The target was Ribonuclease HII: MPRSKTTSRTVSDRNYSVQDPPEEQVSAATRKLRMLRTLICDDSYECAARSSGARAIAGVDEVGRGSLFGPVVAAAVILPDRCRIEGLRDSKQLLPEERERYAEIVHQLAIAVAVEEVCAEVIDRVNIYQATRIAMTGAVGRLSPAPDHLLIDAMRLDLACAQTSIIYGDSLSISIAAASVVAKVHRDRLMCEMDRDYPAYGLASHKGYATPEHLSALLQHGPCVQHRRSFRPVVQSSLPWDEF

The starting binder was a nanobody, numbered sequentially along its chain: DVQLVESGGGLVQPGGSLRLSCAASGRTSSIYASGWFRQAPGKAREFVVAITLGGATYDAVSLEGRFTISRDNAKNTVYLQINSLRPEDTAVYYCASARSVSRDRLLSEDLYDYWGQGTLVTVSS

Folding the sequences together gives this model.
């Protein structure tokens, strides 16, 4: 029996009445979500970089790689040393109101914040992977002071700056988590703005992702200039229906 | 992209006060900092005040706290309150906004990506 309290944050305690069903009884997606909830988001990677001599450590993350619409967005954030933001974690694990509040806190505490967008036309020209690297590199390049160490969610950039690529980095590094919420709040607001300019597609609700609503709008209205024409659902919507 | 339109300029008496407005339109999600700069006749444009998305404000020390920036997020508008006006405050005042925040560059023009056309403030003798 443990007590810690902690309660609430580990599975060892068990109180069997609060245990999740056995893993063999739940989907792979549910098992991954359970694993992600056990990760600790703190400043350990930042401290390690500082111990190696880094003085300006930036967290980098992106959002919108899977969207059919608009730009991919990257954010880069430099936090103060030993920064603590209670409860901050991967933006996908946060409620929308929580993301807004954490983004506001990041903007209050950060030494520097930069956001870069790479539009659909460029995504179509170079592909989503390269466009994401362009967005991240651009966001980093806008920071001052210039970072001497990057903490990046599962990617490396073609920069001389020291880099640590972290799988699930937005669940492990407070700096990457900060970049994650900044990027997410930015892109969500941008999609709401674009919904006013392109009202046919329902962007305010689905943020450009391939939901049934978005796919139906593509069939009815065709793609617009902001659609990523190299993405398969968008390609299919551009073909005359009667030719199938 | 972002369009900025200043208003509220005009002729004022020394010792008076004036409030300038800067309305932003277009891609306002791109605004992470807003600032006011001014350019007096024959002089370089200089920093006046700035506000970040997080609400922190900065002012030029030489202006002795007479200039205050504020923001109304519902209207996408920033304001410049100018108090105790002096003849040397006569200038074209420019609103600017930036896609990034770097605390060490908030006073520098090169941080700011979007600029208004300016509004003239004249302080009479």
């Amino acid at each position: 029996m443990p007590r810690s309290k902690t309660t609430s944050r580990t599975v060892s305690d068990r109180n069997y009445s609060v245990q999740d069903p056995p893993e063999e009884q739940v989907s792979a997606a549910t098992r991954k979500l359970r694993m992600l909830r056990t990760l600790i988001c703190d400043d350990s990677y930042e401290c390690a970089a500082r111990s190696s001599g880094a003085r300006a450590i930036a967290g980098v993350d992106e959002v919108g790689r899977g969207s059919l619409f608009g730009p991919v967005v990257a954010a880069a954030v430099i936090l103060p040393d030993r920064c603590r933001i209670e409860g901050l974690r991967d933006s996908k694990q946060l409620l929308p109101e929580e993301r807004e509040r954490y983004a506001e806190i990041v903007h209050q505490l950060a030494i520097a914040v930069a956001v870069e967008e790479v539009c659909a036309e460029v995504i179509d020209r170079v592909n989503i992977y390269q466009a994401t690297r362009i967005a991240m590199t651009g966001a980093v390049g806008r920071l001052s002071p210039a970072p001497d160490h990057l903490l990046i969610d599962a990617m490396r950039l073609d920069l001389a700056c020291a880099q640590t690529s972290i799988i699930y980095g937005d669940s492990l590094s407070i700096s990457i988590a900060a970049a994650s919420v900044v990027a997410k709040v930015h892109r969500d607001r941008l999609m709401c703005e674009m919904d006013r300019d392109y009202p046919a597609y329902g962007l305010a609700s689905h943020k450009g992702y391939a939901t049934p609503e978005h796919l139906s709008a593509l069939l009815q209205h065709g793609p617009c200039v902001q659609h990523r024409r190299s993405f398969r659902p968008v390609v299919q919507s551009s073909l005359p229906w009667d030719e199938f | 992209d972002v369009q900025l339109v200043e208003s509220g300029g005009g002729l004022v008496q020394p010792g008076g006060s004036l409030r300038l407005s800067c309305a932003a339109s277009g891609r306002t999600s791109s605004i992470y900092a807003s600032g006011w700069f001014r350019q007096a006749p024959g002089k370089a444009r200089e920093f006046v005040v700035a506000i970040t998305l997080g609400g922190a404000t900065y002012d030029a020390v030489s202006l002795e706290g007479r200039f205050t920036i504020s923001r109304d997020n519902a209207k996408n508008t920033v304001y410049l309150q100018i108090n105790s006006l002096r003849p040397e405050d006569t200038a074209v005042y420019y609103c600017a906004s930036a896609r990034s925040v770097s605390r060490d560059r908030l006073l520098s023009e090169d941080l700011y990506d979007y600029w208004g056309q300016g509004t003239l403030v004249t302080v009479s003798s």

All structures and binding changes described here were predicted by a computational model, not measured.

## Variant 1: position 100

The edit was S to M at position 100, in the binder's CDR3, where serine rested against target A114. Predicted binding deteriorated versus the running best, at this point the starting design.

Methionine still touched A114, but binder R99, D104 and D113 lost their polar links to target E116, S144 and R142, respectively. The longer side chain may have nudged the loop out of place.

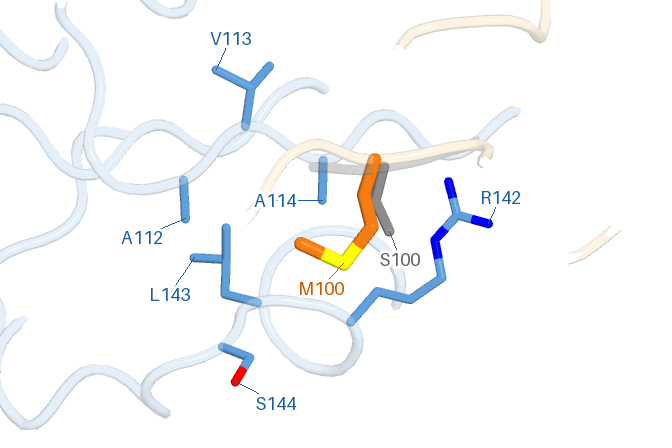
S to M at position 100 near target A114 and R142, with the old side chain gray, the new one orange and target residues blue. These views use one predicted model apiece and draw its polar contacts as dashes; the text follows the consensus of the predictions, so the two can differ.

## Variant 2: position 32

The edit was Y to S at position 32, in CDR1. Tyrosine lay against target H107, V113 and V115 and hydrogen-bonded to H186. The predicted affinity trailed that of the running best.

Serine only grazed H107. Binder S29 gained contact with target E193, while binder R99 lost its salt bridge to target E116. Removing the ring probably left the valines' hydrophobic surface uncovered.

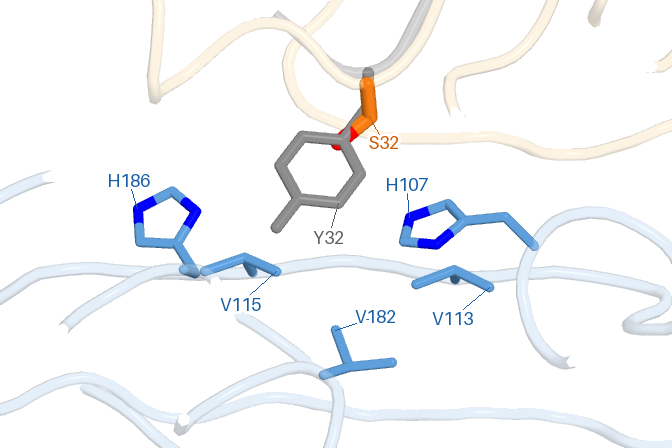
Y to S at position 32, with target H107, V113, V115 and H186.

## Variant 3: position 52

The edit was T to F at position 52, a CDR2 residue with no consistent target contact. The model rated it highly detrimental to binding, relative to the running best.

Phenylalanine merely brushed target H107, and the backbone of binder G54 gained a hydrogen bond to target Q108. These contacts did not explain so large a decline.

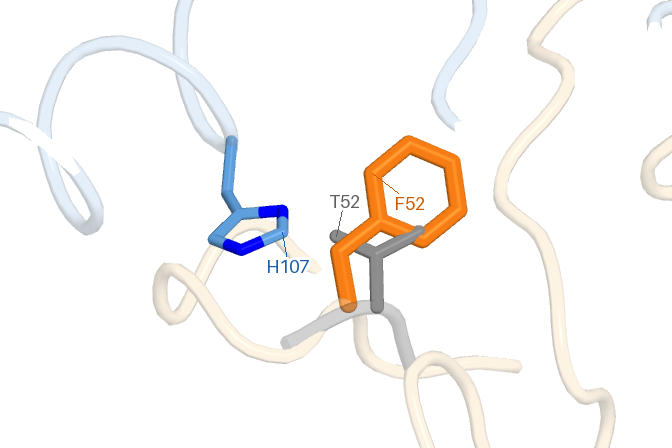
T to F at position 52, with target H107.

## Variant 4: position 100

The edit was S to Q at position 100, again replacing the serine beside target A114. With it, the complex was expected to be less stable.

Glutamine touched both A114 and target R142, while binder D113 lost its salt bridge to R142. Since polar glutamine and nonpolar methionine both fell short, size seemed a likelier problem than polarity.

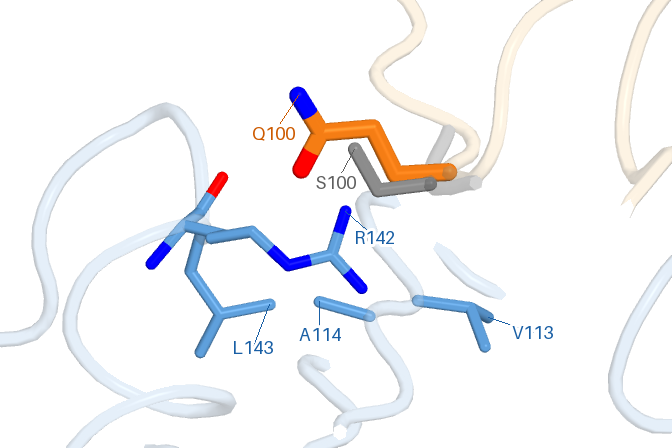
S to Q at position 100, with target A114 and R142.

## Variant 5: position 54

The edit was G to N at position 54, in CDR2, where glycine skimmed target H107 and Q108. Modelled binding weakened versus the running best.

Asparagine settled against Q108, but binder Y32 lost contact with target V113. Glycine permits tight approaches and unusual backbone angles, and either may have mattered here.

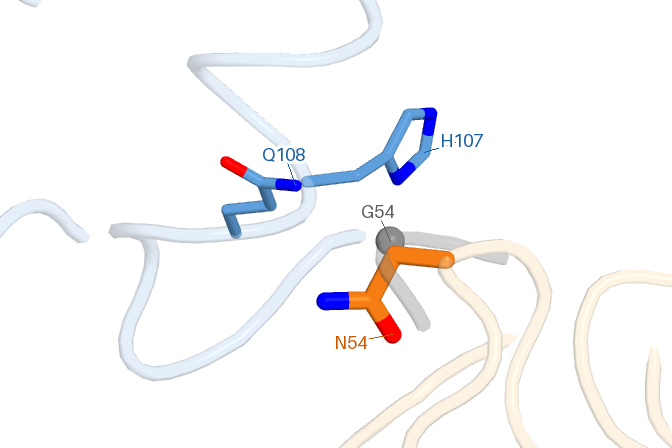
G to N at position 54, with target H107 and Q108.

## Variant 6: position 113

The edit was D to I at position 113, in CDR3, where aspartate formed a salt bridge with target R142. The computed affinity roughly equalled that of the running best, which stayed unchanged.

Isoleucine made no lasting target contact, and binder R103 lost a hydrogen bond to the backbone of target Q108. The salt bridge apparently contributed little, as is common when water competes for charged groups. Its loss alone was therefore unlikely to explain the position 100 results.

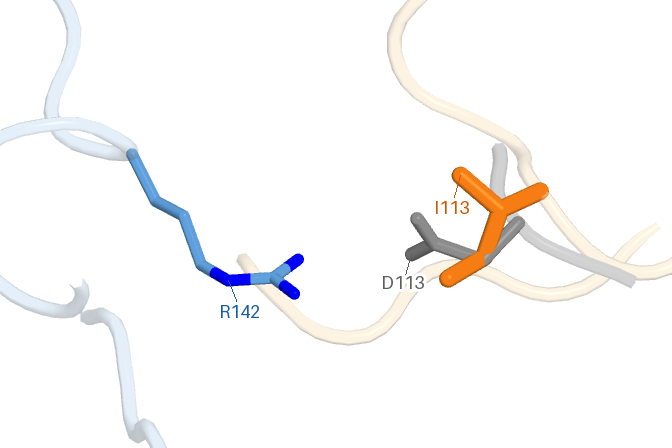
D to I at position 113, with target R142.

## Variant 7: position 32

The edit was Y to D at position 32, replacing the ring that contacted target H107, V113, V115 and H186. It was predicted to be severely detrimental relative to the running best.

The model could not place this variant reliably, so its contacts were unknown. Aspartate probably combined the loss of the ring with the cost of putting a charge beside hydrophobic valines.

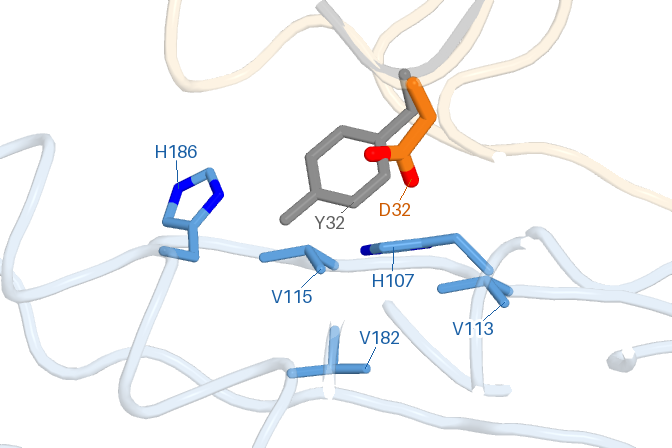
Y to D at position 32, laid onto the earlier design's pose, with target H107, V113, V115 and H186.

## Variant 8: position 54

The edit was G to L at position 54, the glycine lightly touching target H107 and Q108. The resulting complex was expected to be far less stable.

No dependable binding arrangement emerged. Together with the asparagine result, this suggested that the position had little tolerance for a side chain.

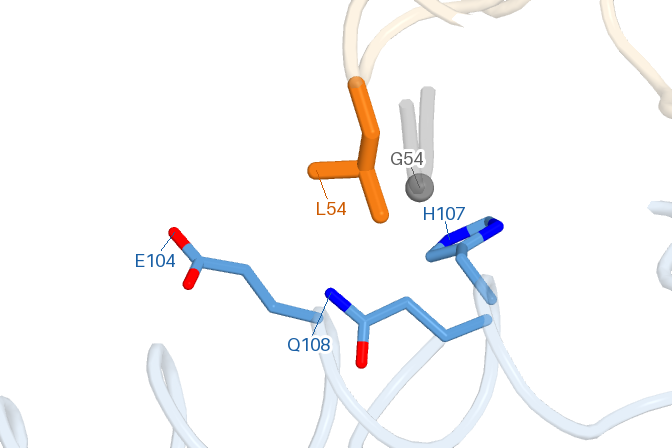
G to L at position 54, with target E104, H107 and Q108.

## Variant 9: position 101

The edit was V to Y at position 101, in CDR3. Valine's contribution was a hydrogen bond between its backbone and that of target V113, in a strand. Predicted binding improved, and this variant became the running best.

Tyrosine kept that bond, packed against target H107, A112 and V113, and hydrogen-bonded to both the side chain and backbone of H107. It probably filled space between helix and strand that valine could not reach, with its hydroxyl finding polar partners.

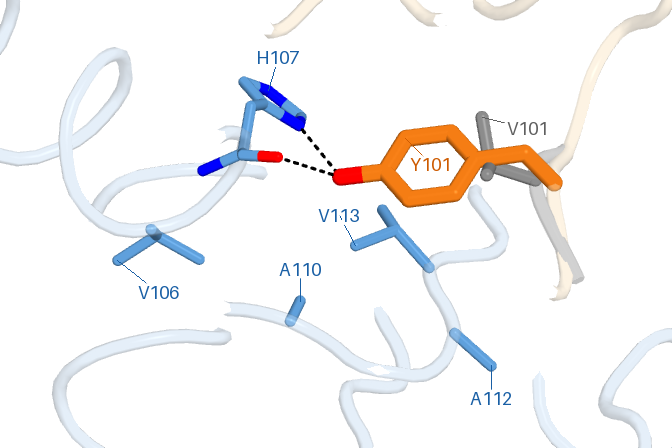
V to Y at position 101, with target H107, A112 and V113.

## Variant 10: position 53

On the design now carrying Y101, the edit was L to W at position 53, in CDR2. Leucine leaned on target H107. The modelled affinity fell below that of the running best.

Tryptophan spread across target A103, E104, H107 and R189, and the backbone of binder G54 hydrogen-bonded to target Q108. However, binder Y32 lost target V113, and binder Y101 lost target A112. The bulky ring may have gained its contacts at the expense of its neighbors' fit.

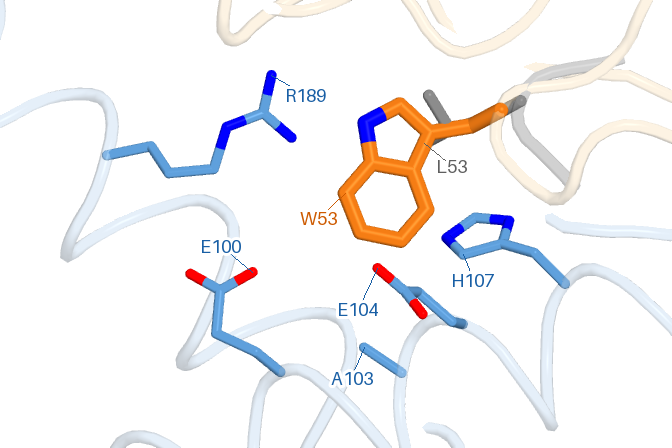
L to W at position 53, with target A103, E104, H107 and R189.

## Variant 11: position 53

The edit was L to F at position 53, another replacement for the leucine on target H107. The model judged it detrimental to binding, relative to the running best.

Phenylalanine reached H107 and target R189, but binder Y32 and Y101 lost the same contacts as with tryptophan. The repetition suggested that rigid aromatic bulk fitted poorly here.

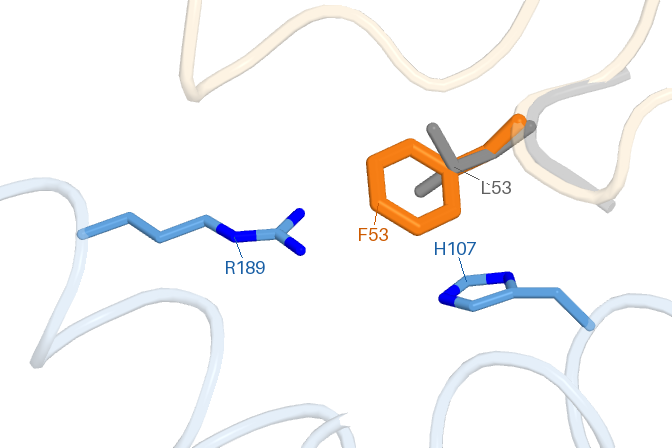
L to F at position 53, with target H107 and R189.

## Variant 12: position 32

The edit was Y to F at position 32. In the running best, this tyrosine packed against target H107, V113, V115 and H186 and hydrogen-bonded to H186. The edited complex was predicted to be less stable.

Phenylalanine preserved that packing but could not form the hydrogen bond, and binder Y101 lost contact with target A112. As only the hydroxyl had been removed, its bond to H186 probably mattered.

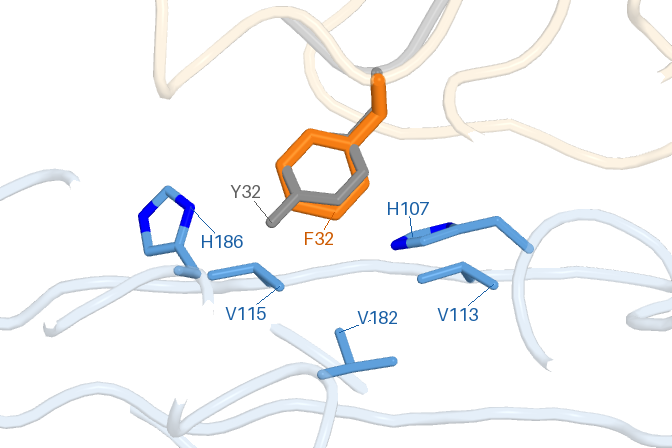
Y to F at position 32, with target H107, V113, V115 and H186.

## Variant 13: positions 29 and 53

The edits were S to Y at position 29, in CDR1, and L to R at position 53. Serine hydrogen-bonded to target E193 through its backbone and side chain, while leucine touched target H107. Computed binding strengthened, and both edits joined Y101 in the running best.

Binder Y29 gave up those bonds and lay along a target helix, against H186, R189, L190 and E193. Binder R53 kept the H107 contact but sat near the like-charged target R189. Broader packing by the tyrosine was a plausible source of the gain, but neither edit was tested alone, so neither could be credited.

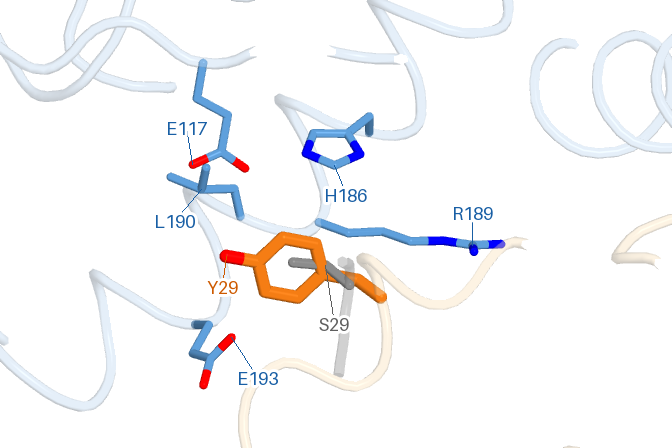
S to Y at position 29, with target H186, R189, L190 and E193.

## Variant 14: positions 100 and 105

The edits were S to I at position 100 and R to P at position 105, both in CDR3. Serine contacted target A114, and arginine contacted target S144. The predicted affinity lagged far behind that of the running best.

The model found no trustworthy placement for this binder. Branched isoleucine may have crowded position 100, or proline may have distorted the loop by restricting its backbone. Their effects could not be separated.

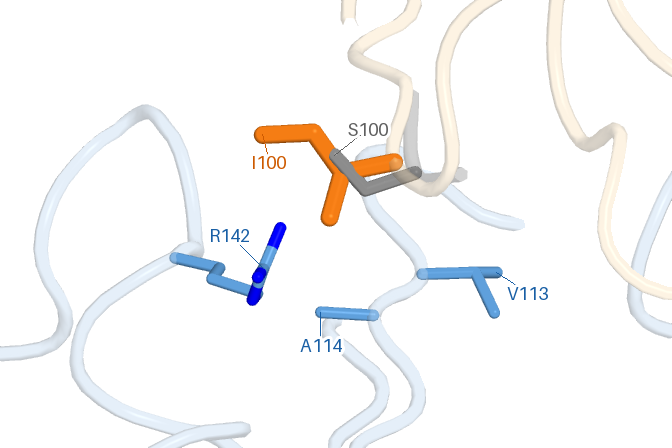
S to I at position 100, with target V113, A114 and R142.

## Variant 15: position 30

The edit was S to R at position 30, in CDR1, where serine made only glancing contact with target H186. It was predicted to benefit binding and was carried into the running best.

Binder R30 formed a salt bridge with target E117, while binder R27 lost its own bridge to that residue. Binder R103 also gained a hydrogen bond to the backbone of target L109. Since E117 had simply changed partners, position 30 may have offered better geometry for the pairing.

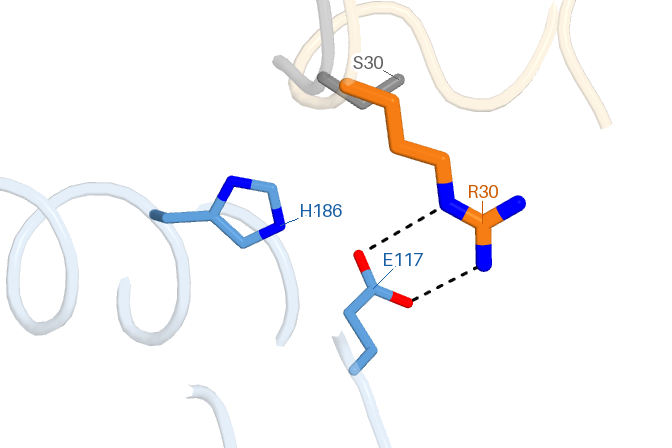
S to R at position 30, with target E117 and H186.

## Variant 16: positions 26 and 104

The edits were G to D at position 26, in CDR1, and D to N at position 104, in CDR3. Glycine just reached target E193, while aspartate touched and hydrogen-bonded to target S144. The complex was expected to be about as stable as before, and neither edit was kept.

Both new residues reproduced the old contacts. Binder R27, Y29 and S100 gained hydrogen bonds to target E193, H186 and R142, respectively, while binder R103 lost its bond to target L109. The S144 contact apparently did not need a negative charge, though the paired edits could have offset each other.

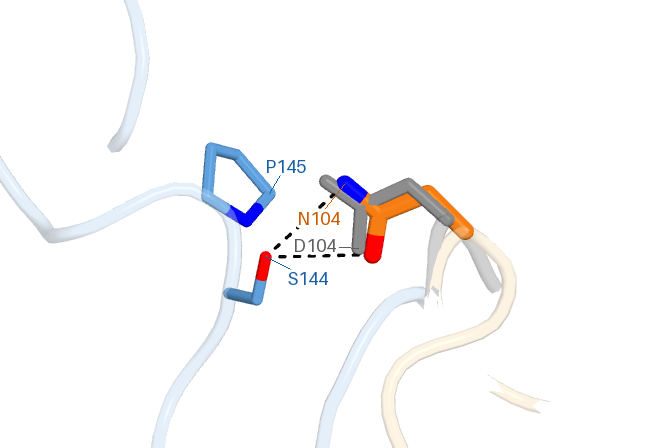
D to N at position 104, with target S144 and P145.

## The final design

The best design overall was variant 15: DVQLVESGGGLVQPGGSLRLSCAASGRTYRIYASGWFRQAPGKAREFVVAITRGGATYDAVSLEGRFTISRDNAKNTVYLQINSLRPEDTAVYYCASARSYSRDRLLSEDLYDYWGQGTLVTVSS

It carried S to Y at position 29, S to R at position 30, L to R at position 53 and V to Y at position 101. Its interface was modelled with confidence, and its predicted binding far exceeded that of the start.

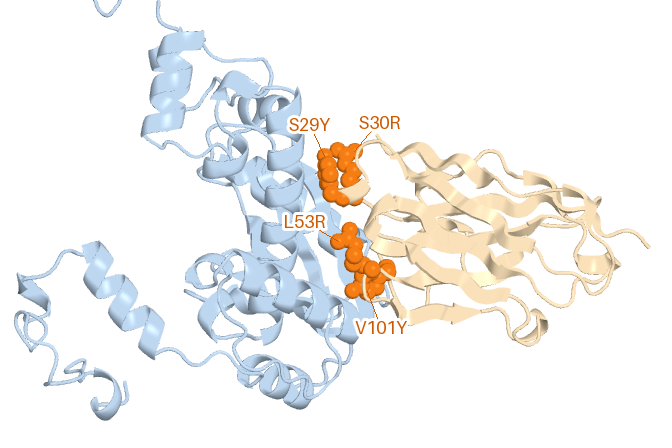
The final complex, with the target pale blue, the binder pale orange and the side chains that differ from the start as orange spheres.

## What the predictions favored

The predictions favored tyrosines at binder positions 32 and 101, packing around target H107 and the neighboring strand while hydrogen-bonding to H186 and H107, respectively. They also favored arginine at binder position 30, facing target E117. Tyrosine at 29, along the target's H186 to E193 helix, and arginine at 53 were supported only as a pair.

The final CDR3 also held target V113 and I111 through backbone bonds from binder Y101 and R103, with binder S102 and D104 hydrogen-bonding to target S144. The salt bridge from binder D113 to target R142 appeared dispensable.

The model preferred small residues elsewhere in the binder: glycine at 54 and serine at 100. It disfavored aromatic bulk at 52 and 53, every tested replacement of Y32, and isoleucine at 100 combined with proline at 105. Extra contacts were not enough by themselves; the predictions favored additions that left the neighboring fit intact.